# Redesigning a nanobody against a RelE/ParE-family toxin, mutation by mutation

The target is a type II toxin-antitoxin system toxin of the RelE/ParE family, from Verrucomicrobiota.

Target sequence: MDRRLVWTEKASGDIEATVRYIARRDPGAAARMGLGIYDRAQILLTQPEAGTILDEQRDGGWRKLIFRRWKIVYAIRGDAVIVGRVWPAAMGEADMQTPL

Starting nanobody, with residues counted sequentially from 1: QVQLQESGGGLVQAGGSLRLSCAASRSLSDFANFNWYRQPPGMQRELVATIFRGGDALYADSVKGRFTISRDRARNTVYLQMNSLKPEDTGVYYCNALYYIRSLGVYESYWGQGTQVTVSS

Modelled complex:
């Protein structure tokens, strides 16, 4: 069975906002970051458990996959891997109380 | 069913130009972004350009200043203008986009079938 990689509206918006923020000062860095986030997430199609568990409960809901200074926050739901947020690693924890 | 169809590839001399097209079977406003990837002979596919719904564009360092991604909402088509082409630009170029699935409330990735670009010296 083929696994699907899907992105919430919040995750898509996070990437665009991040790229815009960086691009105002360093368009090259913005390009590398934005393009790199999409490339990094592709690993989840074959290695959905590559990220570490994000919440403190071991029952597993959300996981994070680190790319440079960013967290790709995702969950595994059936045949889908759902990217819920893309968040700066230095900022506070992403608010993932509602799965989507 | 979402379909992306690339066209505009071909054989061109170094220094020349080509414009690739990616025709979408859905309104461009329903996509979060459009991307161009390329796969050089015997190498892994690489992302070269992205355009977001808001119009911002990103380019890989290897193509910046030579390639321009753009769109025509009336024709549901995204373009890649490739100028000052080099033999290193040879490869299969793929259109890719994140389409909004209303019933699921998420974006999902879709791929075209590719168009060959060959740059001779």
């Amino acid at each position: 069975m083929d696994r699907r990689l899907v992105w919430t509206e919040k995750a898509s918006g996070d990437i665009e906002a991040t790229v815009r923020y960086i691009a105002r000062r360093d368009p090259g860095a913005a390009a590398r970051m934005g393009l790199g986030i999409y490339d990094r997430a592709q690993i989840l199609l074959t290695q959905p458990e590559a990220g570490t568990i994000l919440d403190e409960q071991r029952d597993g809901g959300w996981r994070k996959l680190i790319f440079r200074r960013w967290k790709i926050v995702y969950a595994i739901r059936g045949d889908a891997v759902i990217v819920g947020r893309v968040w700066p690693a230095a900022m506070g924890e992403a608010d993932m109380q509602t799965p989507l | 069913q979402v379909q992306l169809q690339e066209s505009g590839g071909g054989l061109v001399q170094a220094g020349g130009s080509l414009r690739l097209s990616c025709a979408a079977s859905r309104s461009l406003s329903d996509f979060a972004n459009f991307n161009w990837y390329r796969q050089p002979p015997g190498m892994q596919r690489e992302l070269v350009a992205t355009i977001f719904r808001g119009g911002d564009a990103l380019y890989a360092d290897s193509v910046k200043g030579r390639f321009t991604i753009s769109r025509d909402r009336a024709r549901n088509t995204v373009y890649l203008q490739m100028n000052s082409l080099k033999p290193e630009d040879t490869g299969v170029y793929y259109c890719n986009a994140l389409y909004y699935i209303r019933s699921l409330g998420v974006y999902e990735s879709y791929w075209g079938q590719g168009t060959q670009v060959t740059v001779s010296s």

Every structure and binding outcome described here was computed by a structure prediction model; none was measured in a laboratory.

## L58F/Y107K

The first candidate changed Leu58, in CDR2, to Phe and Tyr107, in CDR3, to Lys. It scored far below the starting design, which remained the best design so far. In that design, the binder's Leu58 sat against the target's Val19, Ala31 and Gly34. Tyr107 lay against Trp7, Glu9 and Ser12, and its backbone hydrogen-bonded with that of Trp7. The model could not place the double mutant with confidence, so its new contacts cannot be read. Lys107 gives up an aromatic ring for a charged chain, which may have hurt, but the two mutations were not separated.

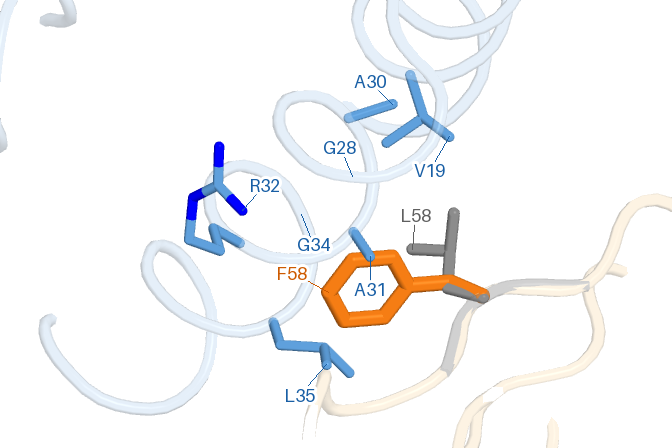
L58F near target residues Val19, Ala31 and Gly34, with the old side chain in gray, the new one in orange and the target's residues in blue. The close-ups each come from a single predicted structure, whose polar contacts are dashed; some don't hold up in repeat predictions, and the text doesn't count them.

## F52D/L58G

Here two CDR2 residues changed together, Phe52 to Asp and Leu58 to Gly. Computed binding went down by a large margin, and neither mutation was kept. Phe52 had rested on the target's Ile15, Glu16 and Val19, while Leu58 covered Val19, Ala31 and Gly34. Again the model gave no trustworthy placement. A likely reason is the loss of two greasy side chains at once, with Asp52 also bringing a negative charge close to where Glu16 had been. How much each mutation cost is unknown.

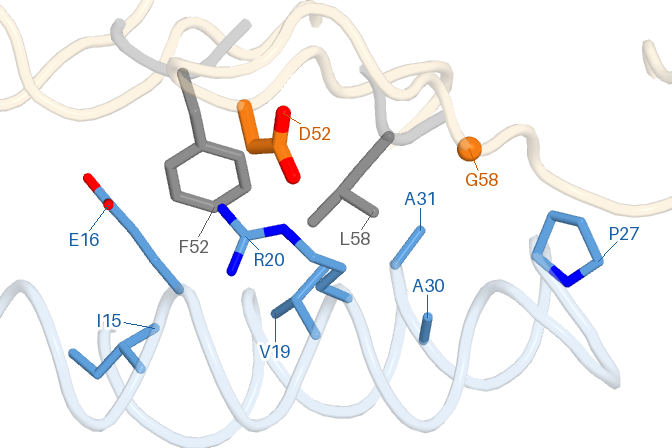
F52D and L58G near target residues Ile15, Glu16, Val19 and Ala31.

## A32K/F52Y

This candidate joined A32K, in CDR1, to F52Y, in CDR2. By the model, it was less likely to bind than the starting design, a plain loss rather than a large one. Ala32 had only a marginal contact with the target's Ser12, so little was there to lose. Phe52 was the busier position, lying on Ile15, Glu16 and Val19. With the complex not placed confidently, the contacts cannot say which mutation did the harm.

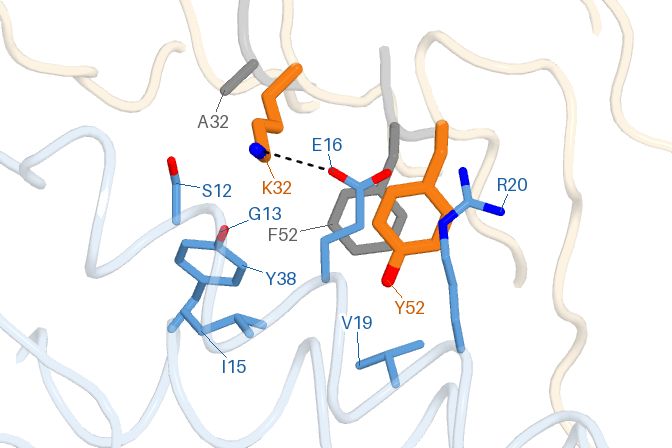
A32K and F52Y near target residues Ser12, Ile15, Glu16 and Val19.

## F52Y

Now F52Y was tried alone, still on the starting design. It too scored below it, so Phe52 stayed. This shows that the Tyr mutation carried a predicted cost of its own in this setting, whatever Lys32 had added before. Yet Tyr52 touched the same three target residues as Phe52: Ile15, Glu16 and Val19. The two side chains differ only by a hydroxyl group, and the listed contacts do not explain the drop.

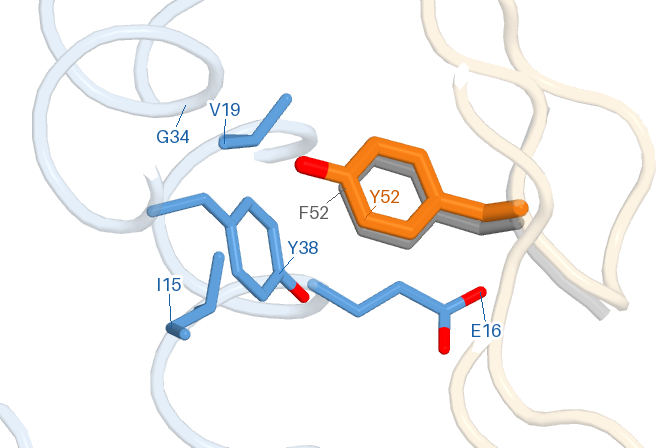
F52Y near target residues Ile15, Glu16 and Val19.

## D56V/L58I

Two CDR2 mutations came together, Asp56 to Val and Leu58 to Ile. The candidate scored above the starting design and became the best design so far, so both were carried forward. Asp56 had formed a salt bridge with the target's Arg20 but also sat close to Glu16, a like charge. Val56 gave up the salt bridge and lay against Arg20 instead. Ile58 kept its contact with Ala31 and Gly34 and exchanged Val19 for Leu35. Nearby, the backbone of Gly54 gained a hydrogen bond to Glu16. Relief from the repulsion between Asp56 and Glu16 may have helped, though neither mutation can claim the gain alone.

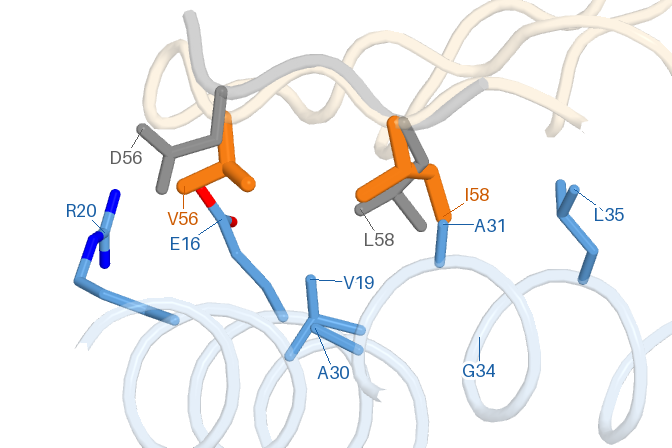
D56V and L58I near target residues Glu16, Arg20, Ala31, Gly34 and Leu35.

## G54R/Y107H

This pair put Arg at Gly54, in CDR2, and His at Tyr107, in CDR3. Computed binding fell far below that of the best design so far, and both were dropped. On paper the contacts looked rich. Arg54 kept the backbone hydrogen bond to the target's Glu16 and added a salt bridge to it. His107 kept the backbone pairing with Trp7, and its side chain hydrogen-bonded to Ser12 and to the backbone of Trp7. What it lost was Tyr107's packing against Trp7 and Ser12. The smaller, more polar ring may cover this patch less well, but the contacts alone do not account for so large a drop.

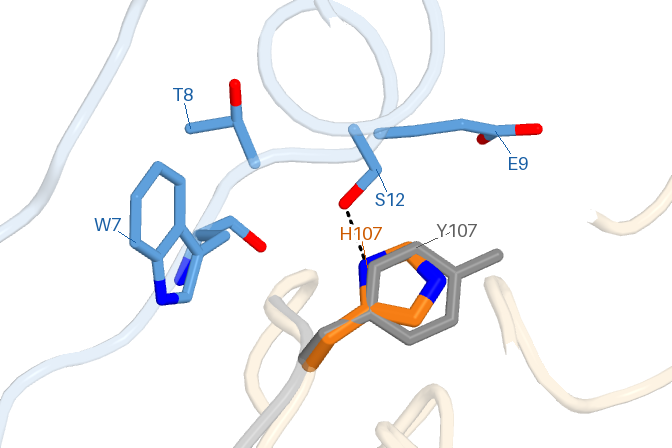
Y107H near target residues Trp7, Glu9 and Ser12.

## F52Y/L104E

F52Y returned, this time on the design carrying Val56 and Ile58, and together with L104E in CDR3. The candidate was more likely to bind, by the model, and both mutations were kept. Tyr52 still lay on the target's Ile15, Glu16 and Val19, though it no longer reached Tyr38. Leu104 had made only slight contact with Arg4, whereas Glu104 formed a salt bridge with it. That pairing of opposite charges is a plausible source of the gain. Since F52Y alone had scored lower in the starting design, its share here is uncertain: either Glu104 outweighed it or the altered surroundings suited it better.

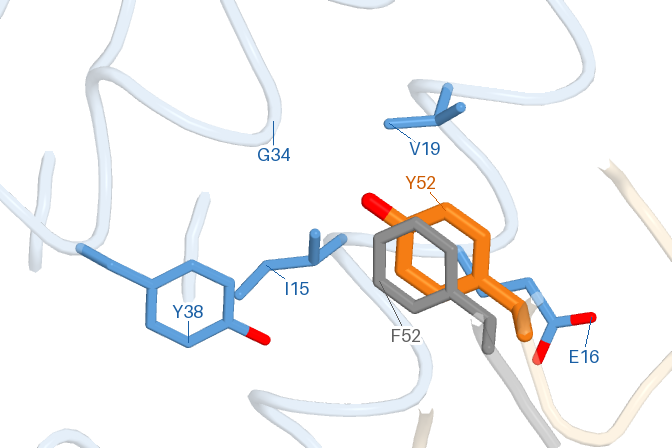
F52Y near target residues Ile15, Glu16, Val19 and Tyr38.

## R102P

One CDR3 residue changed, Arg102 to Pro. The score was practically level with that of the best design so far, and the mutation was not carried forward. Neither Arg102 nor Pro102 had a lasting contact with the target. Small shifts appeared elsewhere: Ile58 moved from Val19 toward Gly34 and Leu35, and Tyr107 gained a hydrogen bond to Glu9. With no direct role at the interface, position 102 probably has little influence on the predicted binding.

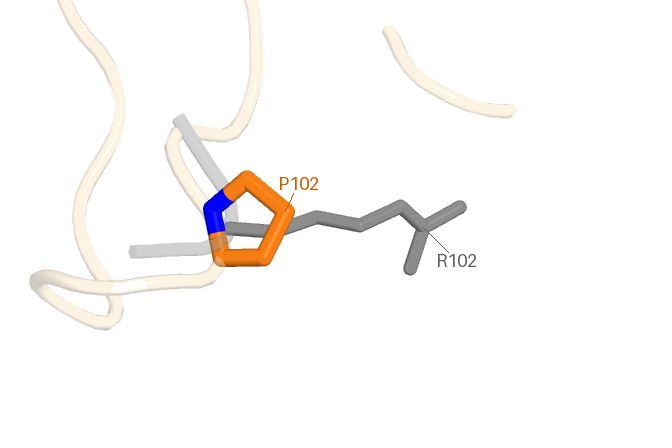
R102P, with no target residue close enough to be drawn.

## G54W/Y107V

Gly54 became Trp and Tyr107 became Val in the same candidate. It scored far below the best design so far, which was left unchanged. Gly54 had offered its backbone for a hydrogen bond with the target's Glu16. Tyr107 had paired with Trp7 through the backbone and lain against Glu9 and Ser12. No reliable placement came out for the new side chains. Val107 lacks both the ring and the hydroxyl of Tyr, while Trp54 puts great bulk where there was no side chain, and either could be to blame.

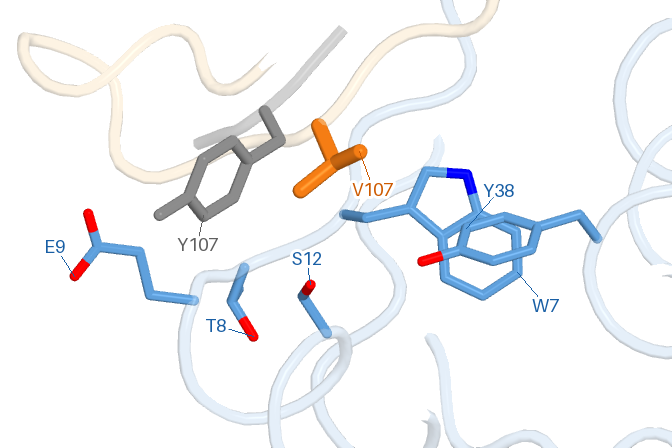
Y107V near target residues Trp7, Glu9 and Ser12.

## G54R/V106I

Arg54 appeared again, now with Val106 in CDR3 changed to Ile. The predicted outcome was much poorer, and neither mutation was retained. Arg54 held the backbone hydrogen bond to the target's Glu16 but came close to Arg20, a like charge. Ile106 stayed on Val6 and traded Trp7 for Thr8. Farther away, the binder's Asp61, in the framework, lost its salt bridge with Arg32. Repulsion between Arg54 and Arg20 is one possible cause, but the effect of Ile106 was not isolated.

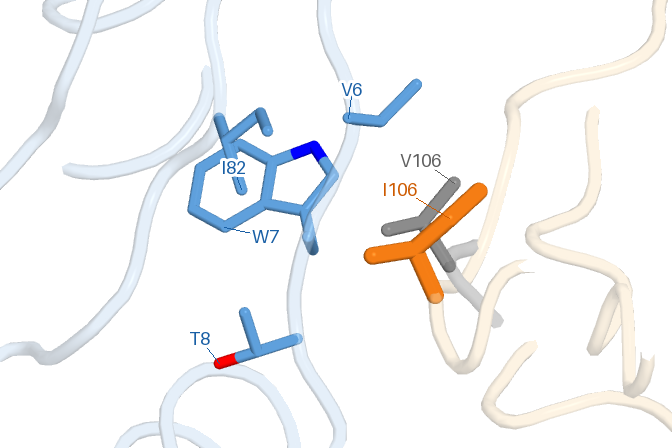
V106I near target residues Val6, Trp7 and Thr8.

## Y52G

With Tyr52 now in place, this single mutation cut it back to Gly. Computed binding went down sharply, and Tyr52 stayed. Gly52 kept only a faint contact with the target's Glu16, losing Ile15 and Val19. Other contacts went too: Asn33's hydrogen bond to Tyr38, Gly54's backbone hydrogen bond to Glu16, and Val56's packing on Arg20. The simplest reading is that a side chain at 52 is needed to fill this patch and that its neighbors depend on it.

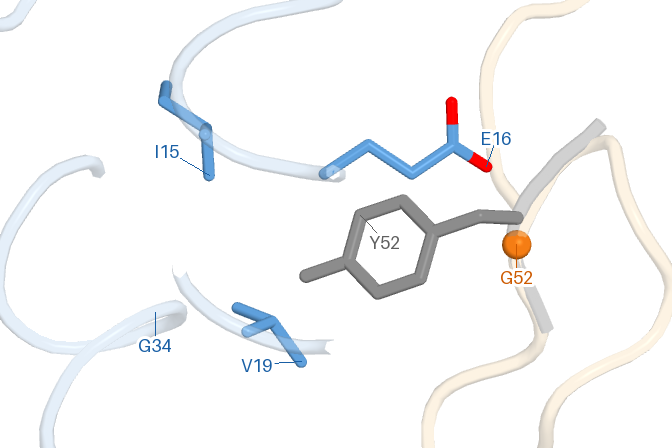
Y52G near target residues Ile15, Glu16 and Val19.

## Y107A

Tyr107 was shortened to Ala, with nothing else changed. The candidate scored far lower than the best design so far and was set aside. Ala107 kept the backbone hydrogen bonding with the target's Trp7 but lost the side-chain contacts with Glu9 and Ser12. Because this mutation stood alone, it ties a large predicted loss to the Tyr side chain itself. The backbone pairing was evidently not enough to hold the score.

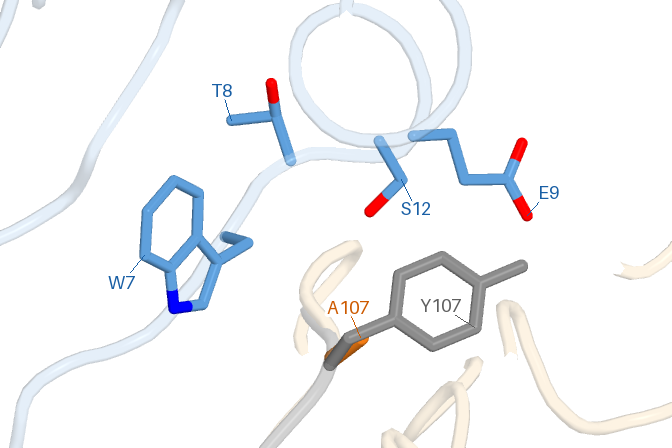
Y107A near target residues Trp7, Glu9 and Ser12.

## Y52L

Here Tyr52 became Leu, a greasy side chain without a ring. By the model, the result was far less likely to bind, and Tyr52 was kept. Leu52 touched only Glu16 of the target, missing Ile15 and Val19. The same neighboring contacts vanished as with Gly52, those made by Asn33, Gly54 and Val56. Hydrophobic character alone therefore seems insufficient here; the breadth of an aromatic ring probably matters.

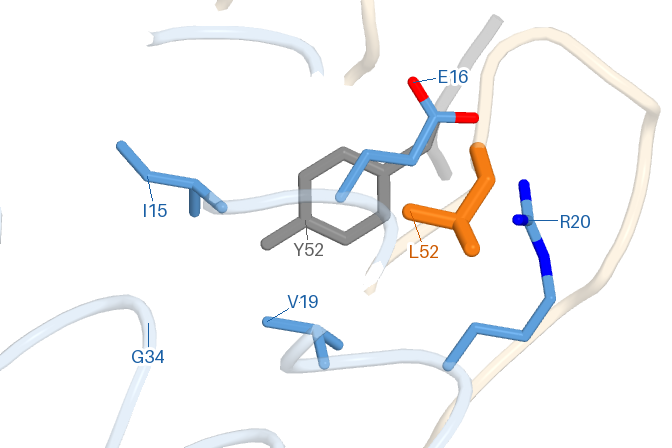
Y52L near target residues Ile15, Glu16 and Val19.

## N33P/V106A

This candidate combined N33P, in CDR1, with V106A, in CDR3. It fell far below the best design so far, so both original residues remained. Asn33 had hydrogen-bonded to the target's Tyr38, and Val106 had lain against Val6 and Trp7. The model found no dependable placement for the pair. Ala106 offers less greasy surface than Val, and Pro33 cannot replace the Asn side chain's hydrogen bond, but the blame cannot be divided.

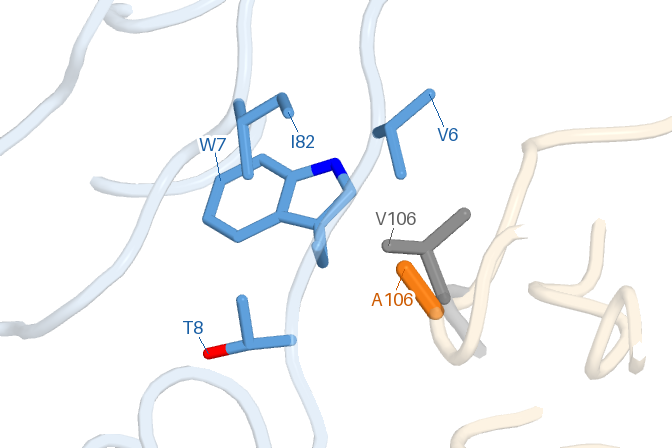
V106A near target residues Val6, Trp7 and Thr8.

## N33S

Asn33 was mutated again, alone and to Ser. This candidate scored above the best design so far and took its place, with Ser33 carried forward. Ser33 had no lasting contact with the target, so the hydrogen bond to Tyr38 was gone. In exchange, the binder's Asn35 and Tyr37 now lay against Tyr38, and Ile58 gained contact with Gly34. The smaller Ser may leave room for these neighbors to approach Tyr38.

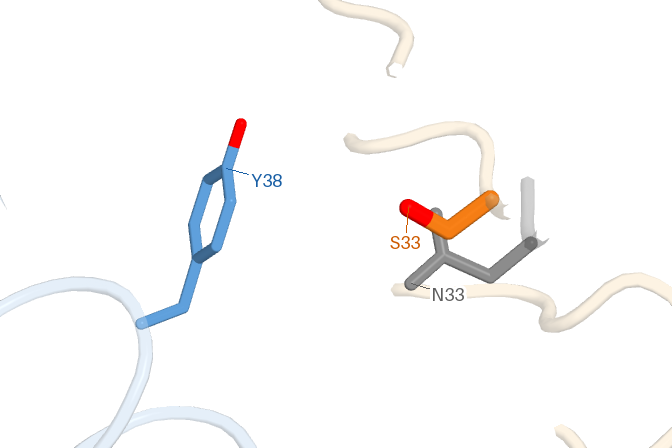
N33S near target residue Tyr38.

## Y52M

The last candidate changed Tyr52 to Met. It scored far below the best design so far, and Tyr52 was retained. Met52 still reached the target's Ile15 and Glu16 but lost Val19. The contacts of Asn35 and Tyr37 with Tyr38 disappeared, as did Asn96's hydrogen bond to that residue. Like Leu, Met is hydrophobic but has no ring, which again suggests that an aromatic side chain is wanted.

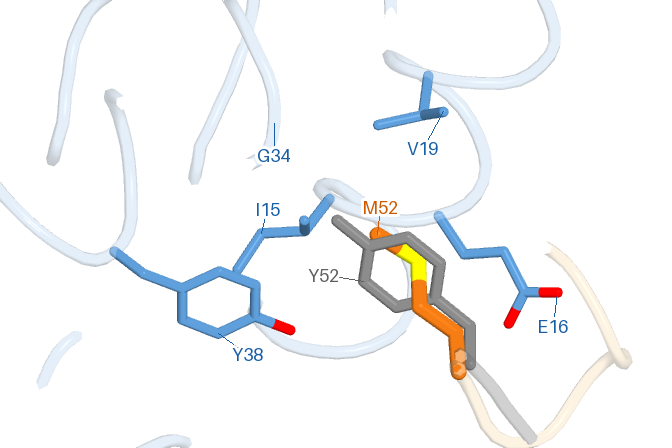
Y52M near target residues Ile15, Glu16, Val19 and Tyr38.

## The best design overall

The best design overall carries N33S, F52Y, D56V, L58I and L104E, and it scored far above the starting nanobody.

Final nanobody: QVQLQESGGGLVQAGGSLRLSCAASRSLSDFASFNWYRQPPGMQRELVATIYRGGVAIYADSVKGRFTISRDRARNTVYLQMNSLKPEDTGVYYCNALYYIRSEGVYESYWGQGTQVTVSS

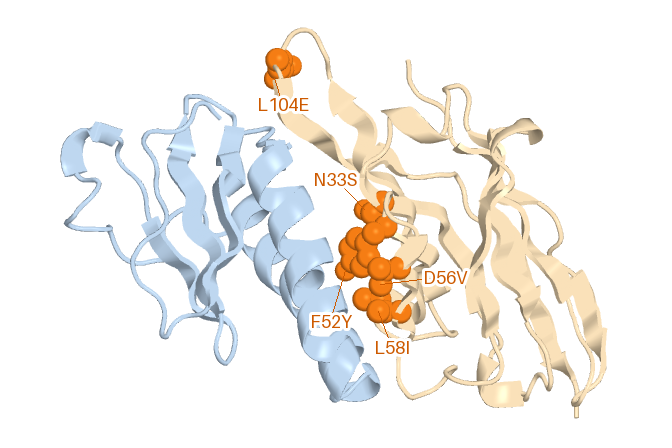
The whole final complex, with the target in pale blue, the binder in pale orange and the side chains that differ from the start as orange spheres.

## What this target wants from a binder

The predictions favor an aromatic side chain at binder position 52, over the target's Ile15, Glu16 and Val19. Gly, Leu and Met each failed there alone by a wide margin. The choice between Phe and Tyr is less settled, since Tyr scored lower in the starting design but belonged to a later gain.

Position 107 favors Tyr, beside Trp7, Glu9 and Ser12. Ala alone was far worse, and Lys, His and Val all appeared in losing pairs. At 58, a branched greasy residue such as Leu or Ile fits near Ala31 and Gly34, while Phe and Gly were seen only in poor combinations. Val106, on Val6 and Trp7, is probably best left alone, though its replacements were never tested singly.

Charge should be matched to the target. Glu104 and Glu108 both meet Arg4, and Asp61 meets Arg32. Near Glu16, Val56 came with a gain where Asp had been, though alongside L58I. Large side chains at Gly54 look risky, but always came with a second mutation. Around Tyr38, small Ser33 is favored, with Asn35, Tyr37 and Asn96 making the contacts. Position 102 appears to matter little.